# Exploring a nanobody interface with CheW

The target is the chemotaxis protein CheW from Nocardioides.

Target sequence: MTPTTHLHASPTPWVPVDVQTQYCTFAVDGLLFGVPITQVQEVLRWQPLTPVPLASEQVRGLLNLRGQIVTAVCLRRCLGRPFPDDGDPPLNVVVRSAGEAVSLLVDEVGDVVDTAGHELLPAPANLPAPVRDLLQGVVALPEAILLVLDVDRTVGVPLENPAGGTP

Starting nanobody, numbered sequentially along the chain: QVQLVESGGGLVQPGGSLRLSCAASGIFARLGTMGWYRQAPGKQRELVARSSSRGSTEYADSVKGRFTISRDNDKSTVYLQMNSLKPEDTAVYYCNIGQPGLGPPFQYESWGQGTQVTVSS

Backbone model:
Amino acid sequence: MTPTTHLHASPTPWVPVDVQTQYCTFAVDGLLFGVPITQVQEVLRWQPLTPVPLASEQVRGLLNLRGQIVTAVCLRRCLGRPFPDDGDPPLNVVVRSAGEAVSLLVDEVGDVVDTAGHELLPAPANLPAPVRDLLQGVVALPEAILLVLDVDRTVGVPLENPAGGTP
Amino acid sequence: QVQLVESGGGLVQPGGSLRLSCAASGIFARLGTMGWYRQAPGKQRELVARSSSRGSTEYADSVKGRFTISRDNDKSTVYLQMNSLKPEDTAVYYCNIGQPGLGPPFQYESWGQGTQVTVSS
Repeated sequence: MTPTTHLHASPTPWVPVDVQTQYCTFAVDGLLFGVPITQVQEVLRWQPLTPVPLASEQVRGLLNLRGQIVTAVCLRRCLGRPFPDDGDPPLNVVVRSAGEAVSLLVDEVGDVVDTAGHELLPAPANLPAPVRDLLQGVVALPEAILLVLDVDRTVGVPLENPAGGTP
Repeated sequence: QVQLVESGGGLVQPGGSLRLSCAASGIFARLGTMGWYRQAPGKQRELVARSSSRGSTEYADSVKGRFTISRDNDKSTVYLQMNSLKPEDTAVYYCNIGQPGLGPPFQYESWGQGTQVTVSS
């Protein structure tokens, strides 16, 4: 047996995880968030949603994205934040989690930010738990603290979900 | 941290017009709510007009119909077109940006140095 002709199949104790430095940024209730650009499918203006009866308060409805039915998740409610009382409709940040597209409803969308040279740190303990628990970490930038959102946890994949079978 | 550069103030006769501009520097300035406040001698600073990043506007009652706020998000710049100026509009006009950070009390607010507008016959 010398099936060892595998190209670059050297056994390593770990596989390096590519560190993402480019983030799509957006604001929710005065908090500045980022998600790795590789997890963002697209950004859309507000669209009317089809209501979902008896859905959790985090699920705002469904949107049809070129024939794909996409669940719209209200990030404010995921964070335990009140609905805004202004007249501006939310924007859609369509993210991919476990092969599915989900729309995160956010207040405002910023530019893509490159965080190279800035360390991803643990979320500060003084953040409210509903916010802190949805973060991968934070990046201290010269002008702001960027809250790096854990997309999978935010859209209902976390170990707290007893169904476990997120599609 | 955000720098605001204001311009366009000056002396004008009643009924005249001025256009103020304010450019914000900063990588998150485009996300901010930008606007104009003014302070006349002996008075408190008051809102004149403001614009959200997506163009929603709010005006003080005393300027509605005479002043127009507009915004160029690509340049992170806000403008105030002031028409039909009255002596009561005499004040120092300050640019303001409130950009997101960590939310209240974390929301980051910055002010310009102000530009004088004088309306006098």

All structures and binding outcomes here are computed predictions, not experimental measurements.

## CDR1 and the target strand around Gly110

In the first trial, p.Arg30Tyr makes the nanobody a far weaker predicted binder. Binder Arg30 forms a salt bridge with target Asp111, and with tyrosine there the complex cannot be modelled reliably. Loss of the charge pair is the likely cause, and the starting design remains the parent sequence.

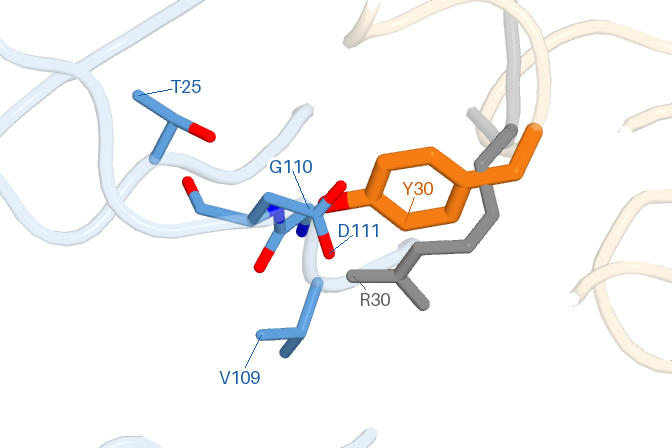
The p.Arg30Tyr variant is laid onto the parent pose by target Val109, Gly110 and Asp111, with the old side chain gray, the new one orange and target residues blue. Dashes in these pictures mark polar contacts in a single prediction; some don't hold up in repeat predictions, and the text doesn't count them.

If p.Leu31Lys is applied instead, predicted binding goes down. Binder Leu31 lies against target Glu108, Val109 and Gly110, whereas the lysine variant has no dependable placement. Despite the nearby glutamate, this stretch of strand seems to suit a nonpolar side chain better than a charged one.

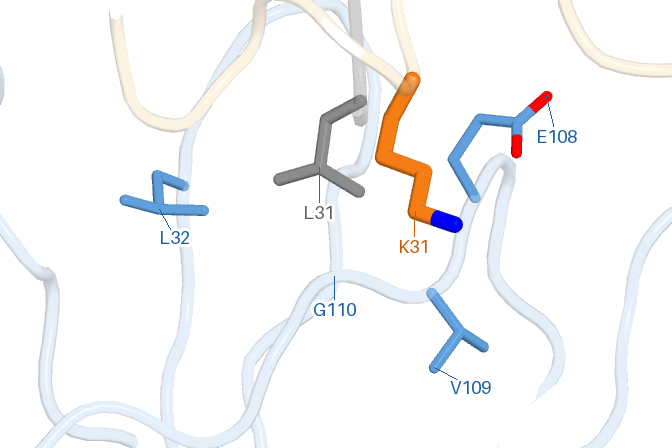
The p.Leu31Lys swap is shown with target Leu32, Glu108, Val109 and Gly110.

Under p.Arg30Leu, the modelled interaction is strongly disfavoured. Leucine cannot replace the salt bridge to target Asp111, and the binding geometry becomes uncertain. With an aromatic and an aliphatic replacement faring alike, the missing charge is the simplest explanation.

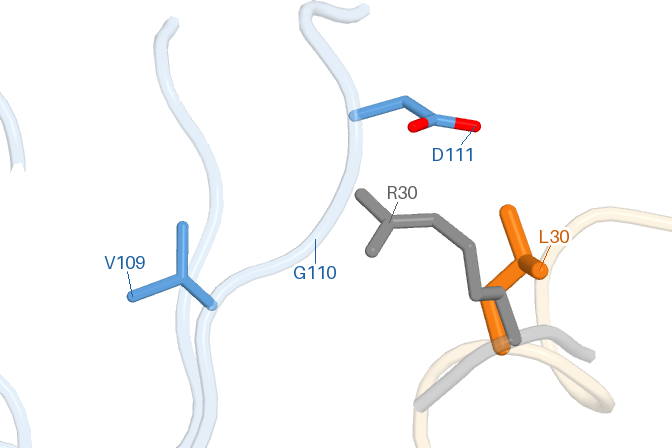
The p.Arg30Leu variant is overlaid on the parent pose beside target Val109, Gly110 and Asp111.

When p.Leu31Gly is introduced, the predicted complex is weaker. No trustworthy pose emerges, but glycine has no side chain to cover target Glu108 through Gly110 as leucine does, and it may also loosen the loop.

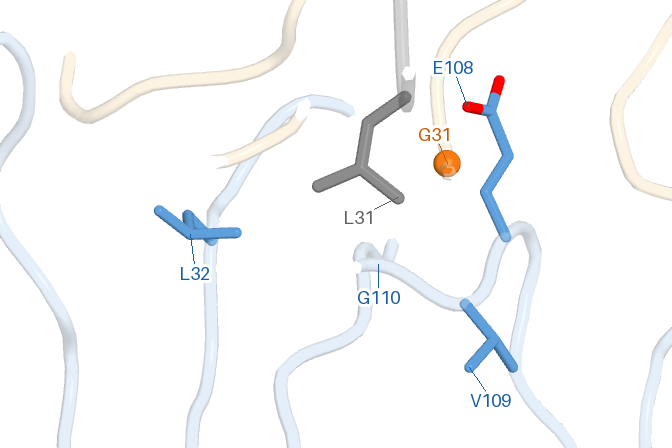
The p.Leu31Gly swap appears beside target Leu32, Glu108, Val109 and Gly110.

## CDR2 and the target loop around Asp88

As a variant of the parent sequence, p.Arg54Leu is predicted to be a much weaker binder. Binder Arg54 hydrogen bonds to the backbone of target Pro89 and leans on Leu91; the variant cannot be placed with confidence. Leucine offers hydrocarbon but no side-chain donor, which suggests that arginine's reach and polar tip matter.

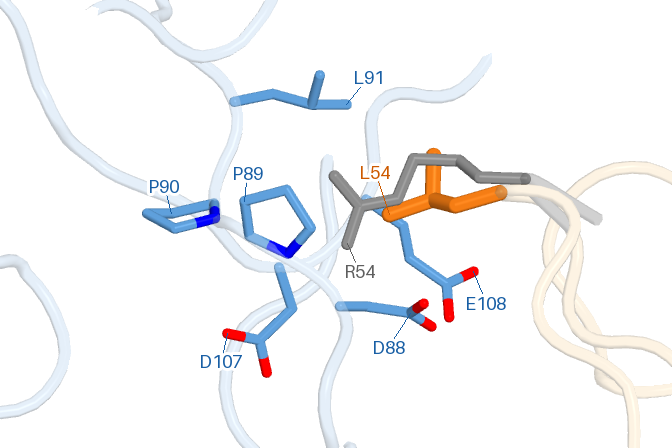
The p.Arg54Leu variant is superposed on the parent pose near target Asp88, Pro89, Leu91 and Asp107.

If p.Ser56Arg is applied, computed binding goes up. Binder Ser56 hydrogen bonds to target Asp88. Arginine turns that into a salt bridge and also reaches target Asp86, resting against it and bonding to its backbone. A long cation plausibly suits this acidic loop well enough to offset the loss of binder Ser52's hydrogen bond to Asp88. The swap joins the parent sequence.

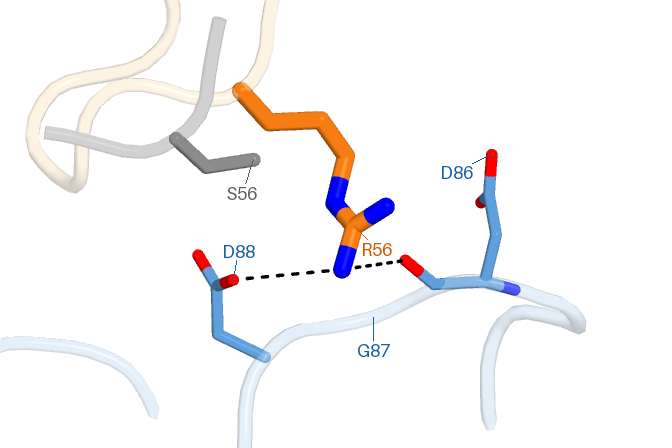
The p.Ser56Arg swap is shown with target Asp86, Gly87 and Asp88.

## Across the CDR1 and CDR2 surface

Under p.Arg30Tyr, now in the Arg56 background, the predicted interaction is strongly disfavoured. Here binder Arg30 contacts target Gly110 and bonds to the Val109 backbone, besides pairing with Asp111. Tyrosine again leaves the pose unresolved, so the added charge in CDR2 apparently cannot compensate.

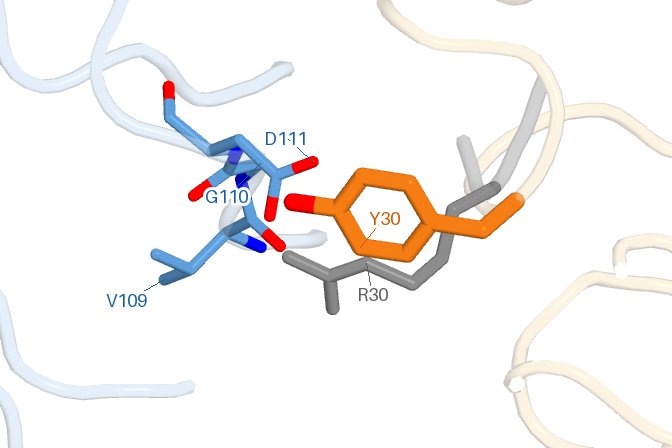
The p.Arg30Tyr variant is laid onto the parent pose next to target Val109, Gly110 and Asp111.

When p.Arg56His is introduced, the modelled complex is weaker. Histidine still touches target Asp88, but the salt bridge and the Asp86 contacts disappear, and binder Arg54 loses its packing against target Glu108. Shorter and mostly neutral, histidine is probably a poorer match for the acidic loop.

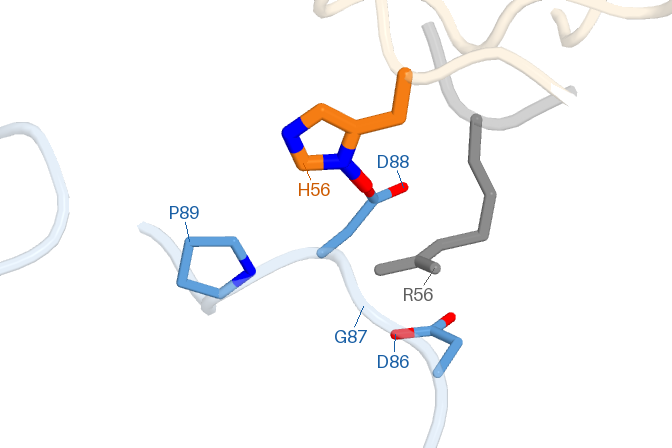
The p.Arg56His swap appears with target Asp86, Gly87, Asp88 and Pro89.

The p.Phe28Val variant is a weaker predicted binder than the parent sequence. The ring of binder Phe28 sits among target Thr25, Leu32, Val113, Leu141 and Ala144, while valine reaches only Glu143 and Ala144. Binder Ile27 picks up contacts with target Leu141 and Glu143, but binder Arg30 loses its bond to the Val109 backbone. Valine appears too small for this largely hydrophobic patch.

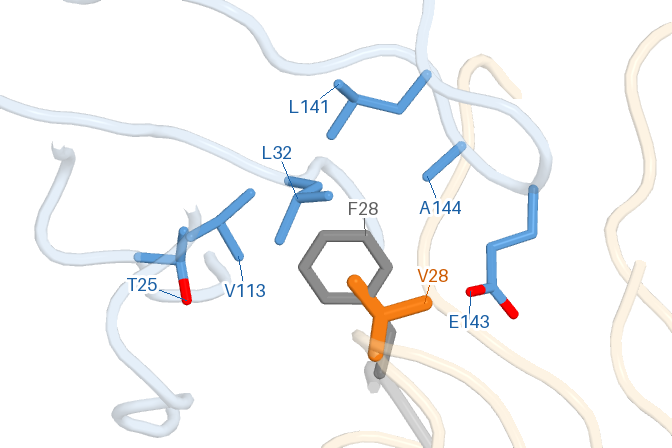
The p.Phe28Val swap is shown among target Thr25, Leu32, Val113, Leu141, Glu143 and Ala144.

If p.Ile27Leu and p.Arg54Lys are applied together, binding is expected to go down. Binder residue 27 keeps its backbone hydrogen bond to target Glu143, but its packing moves from Val113 to Glu143. Binder Lys54 retains arginine's contact with target Asp88 and its bonds to the Pro89 and Asp107 backbones, yet loses Leu91 and Glu108, including a salt bridge to the latter. Either swap could be responsible.

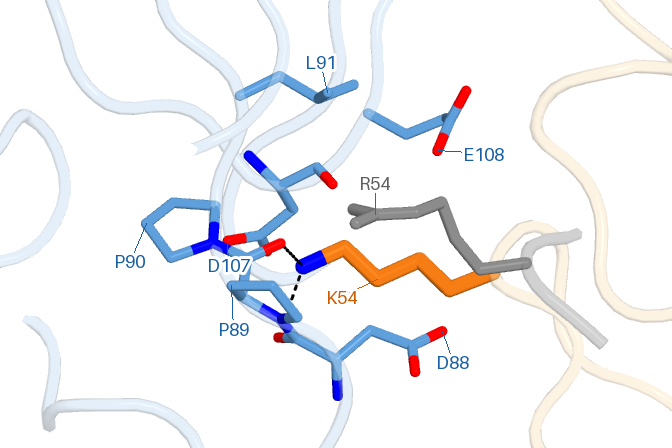
The p.Arg54Lys swap is shown near target Asp88, Pro89, Leu91, Asp107 and Glu108.

Under p.Leu31Phe, the computed interaction is heavily disfavoured. Leucine's fit along target Glu108, Val109 and Gly110 gives way to an uncertain pose. Hydrophobicity alone seems insufficient, and a rigid ring may be too bulky against the strand. The parent sequence still carries only p.Ser56Arg.

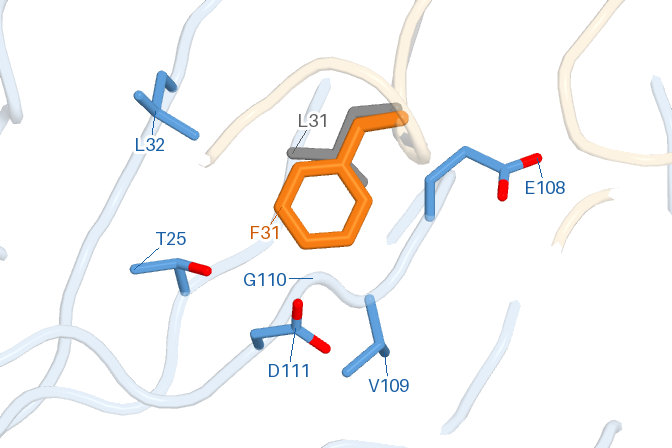
The p.Leu31Phe variant is overlaid on the parent pose by target Leu32, Glu108, Val109 and Gly110.

## CDR3 and the neighbouring edge of CDR1

When p.Gln107Gly is introduced, the predicted complex is much tighter. Binder Gln107 has no consistent target contact, and glycine only grazes target Glu143 and Ala144. Elsewhere, binder Val2 and Ile27 gain packing against target Glu143, and Ile27 against Leu141, while binder Phe28, Pro100 and Leu102 lose target Val113, Ala27 and Ile145, respectively. These exchanges do not explain so large a gain; perhaps glycine lets CDR3 adopt a more suitable conformation. The swap is carried forward.

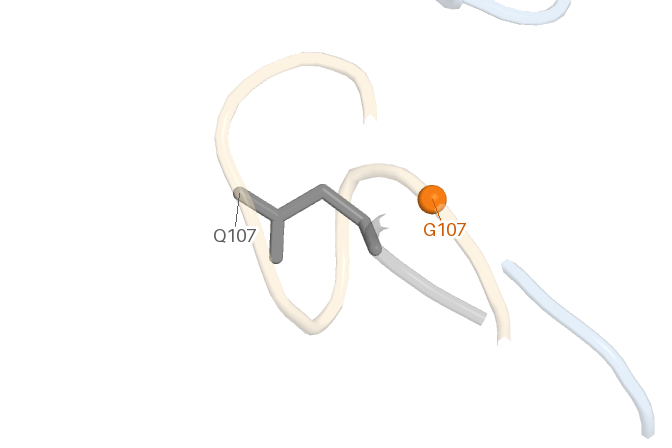
The p.Gln107Gly swap is shown with the old binder laid onto the new pose and no target residue near enough to draw.

With both p.Gly32Phe and p.Gln99Asn, the nanobody is a stronger predicted binder. Binder Gly32 makes no persistent contact, whereas Phe32 settles against target Ala27, Gly30, Leu31 and Leu32. Binder Gln99 contacts target Gly30 and Leu32 and hydrogen bonds to Glu108, but the shorter Asn99 merely brushes target Asp29 and Gly30.

Around them, binder Gln1 gains a backbone bond with target Pro142 and binder Phe28 gains target Thr25 and Val113, while binder Val2 and Ile27 shed some packing. The new ring may occupy room that glutamine vacates, though neither swap is tested alone. Both enter the parent sequence.

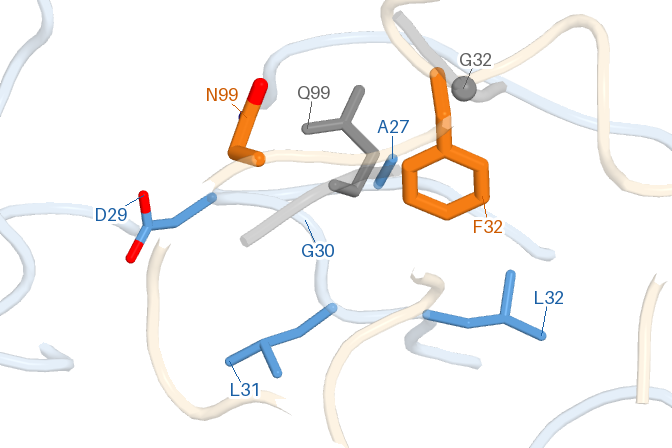
The p.Gly32Phe and p.Gln99Asn swaps appear by target Ala27, Asp29, Gly30, Leu31 and Leu32, with the old binder laid onto the new pose.

## CDR2 near target Leu91 and CDR1 near target Val113

If p.Arg54Leu is applied to this parent sequence, predicted binding falls sharply. Binder Arg54 lies against target Asp88 and Leu91 and links the backbones of Pro89 and Asp107. Leucine again gives no reliable pose, probably because it cannot supply those hydrogen bonds.

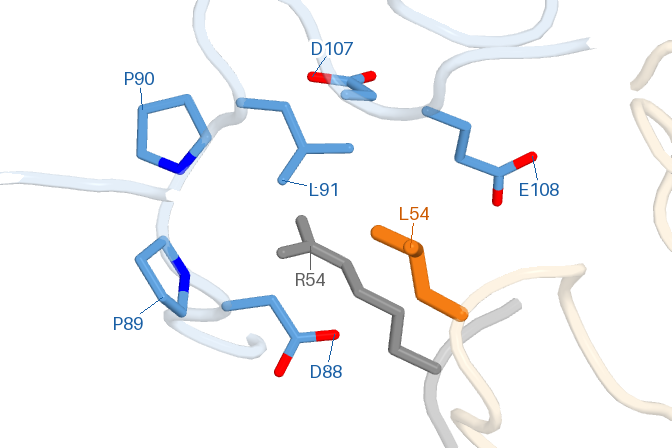
The p.Arg54Leu swap is shown with target Asp88, Pro89, Leu91 and Asp107.

Under p.Phe28Asn, the modelled interaction is strongly disfavoured. Binder Phe28 nestles among target Thr25, Leu32, Val113, Leu141 and Glu143, with its backbone bonded to Glu143. The variant's placement is uncertain, but a small polar amide presumably suits this patch poorly.

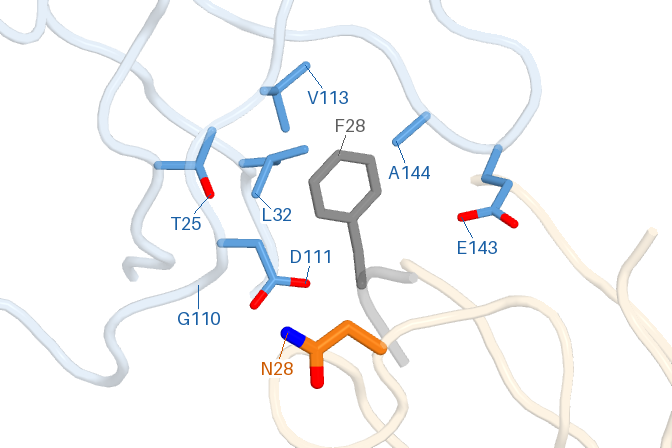
The p.Phe28Asn swap appears among target Thr25, Leu32, Val113, Glu143 and Ala144.

When p.Phe28Trp and p.Leu31Trp are introduced together, the predicted complex is far weaker. In the parent sequence, binder Phe28 fills the hydrophobic patch and binder Leu31 covers target Glu108 and Gly110; with both enlarged, no convincing arrangement emerges. Crowding is plausible, but this trial cannot assign it to either tryptophan, and neither is kept.

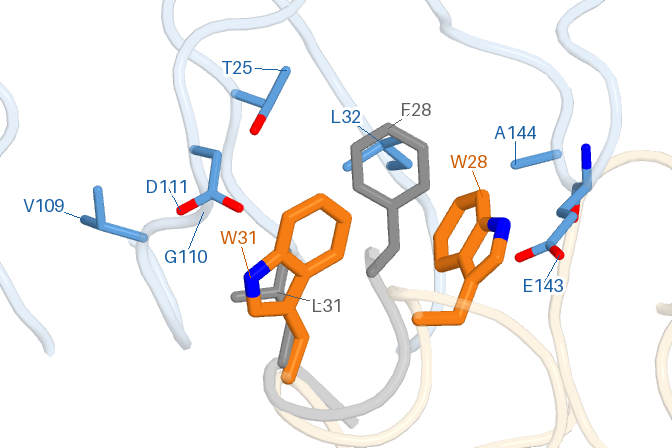
The p.Phe28Trp and p.Leu31Trp swaps are shown with target Thr25, Leu32, Val109, Gly110 and Glu143.

## What CheW wants from a binder

The best design carries p.Gly32Phe, p.Ser56Arg, p.Gln99Asn and p.Gln107Gly. Its interface is confidently modelled, and its predicted binding is far better than that of the starting nanobody.

Final sequence: QVQLVESGGGLVQPGGSLRLSCAASGIFARLFTMGWYRQAPGKQRELVARSSSRGRTEYADSVKGRFTISRDNDKSTVYLQMNSLKPEDTAVYYCNIGNPGLGPPFGYESWGQGTQVTVSS

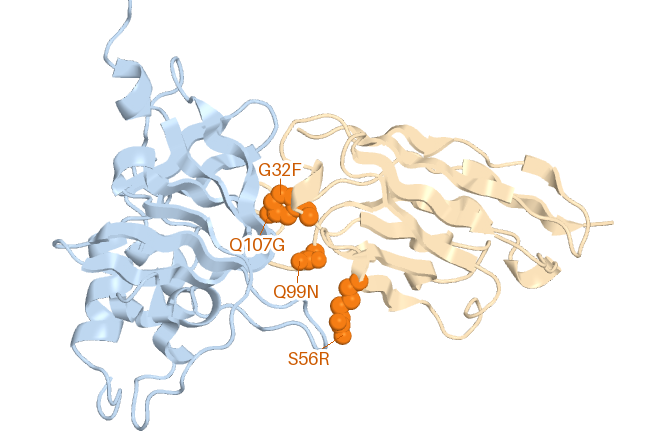
The whole final complex is shown with the target pale blue, the binder pale orange and the side chains that differ from the start as orange spheres.

The predictions favour arginine at three binder positions: 30, to pair with target Asp111; 54, to bond to the target backbone at Pro89 and Asp107; and 56, to meet the acidic loop, where its final salt bridge is with target Asp86. They also favour hydrophobic side chains of the appropriate size in CDR1, with binder Phe28 against target Leu32, Val113 and Leu141, and binder Leu31 along the strand at target Glu108 and Gly110.

Binder Phe32 and Asn99 are favoured as a pair, and glycine at 107 is strongly favoured, possibly for the loop shape it allows. In the final model, binder Leu102, Pro105, Phe106 and Tyr108 extend the interface over target residues including Pro128, Ile145 and Glu143, although no trial tests those positions.

The changes to avoid, on these predictions, are uncharged replacements for the three arginines, a small or polar residue at binder position 28, and lysine, glycine or an aromatic ring at binder position 31.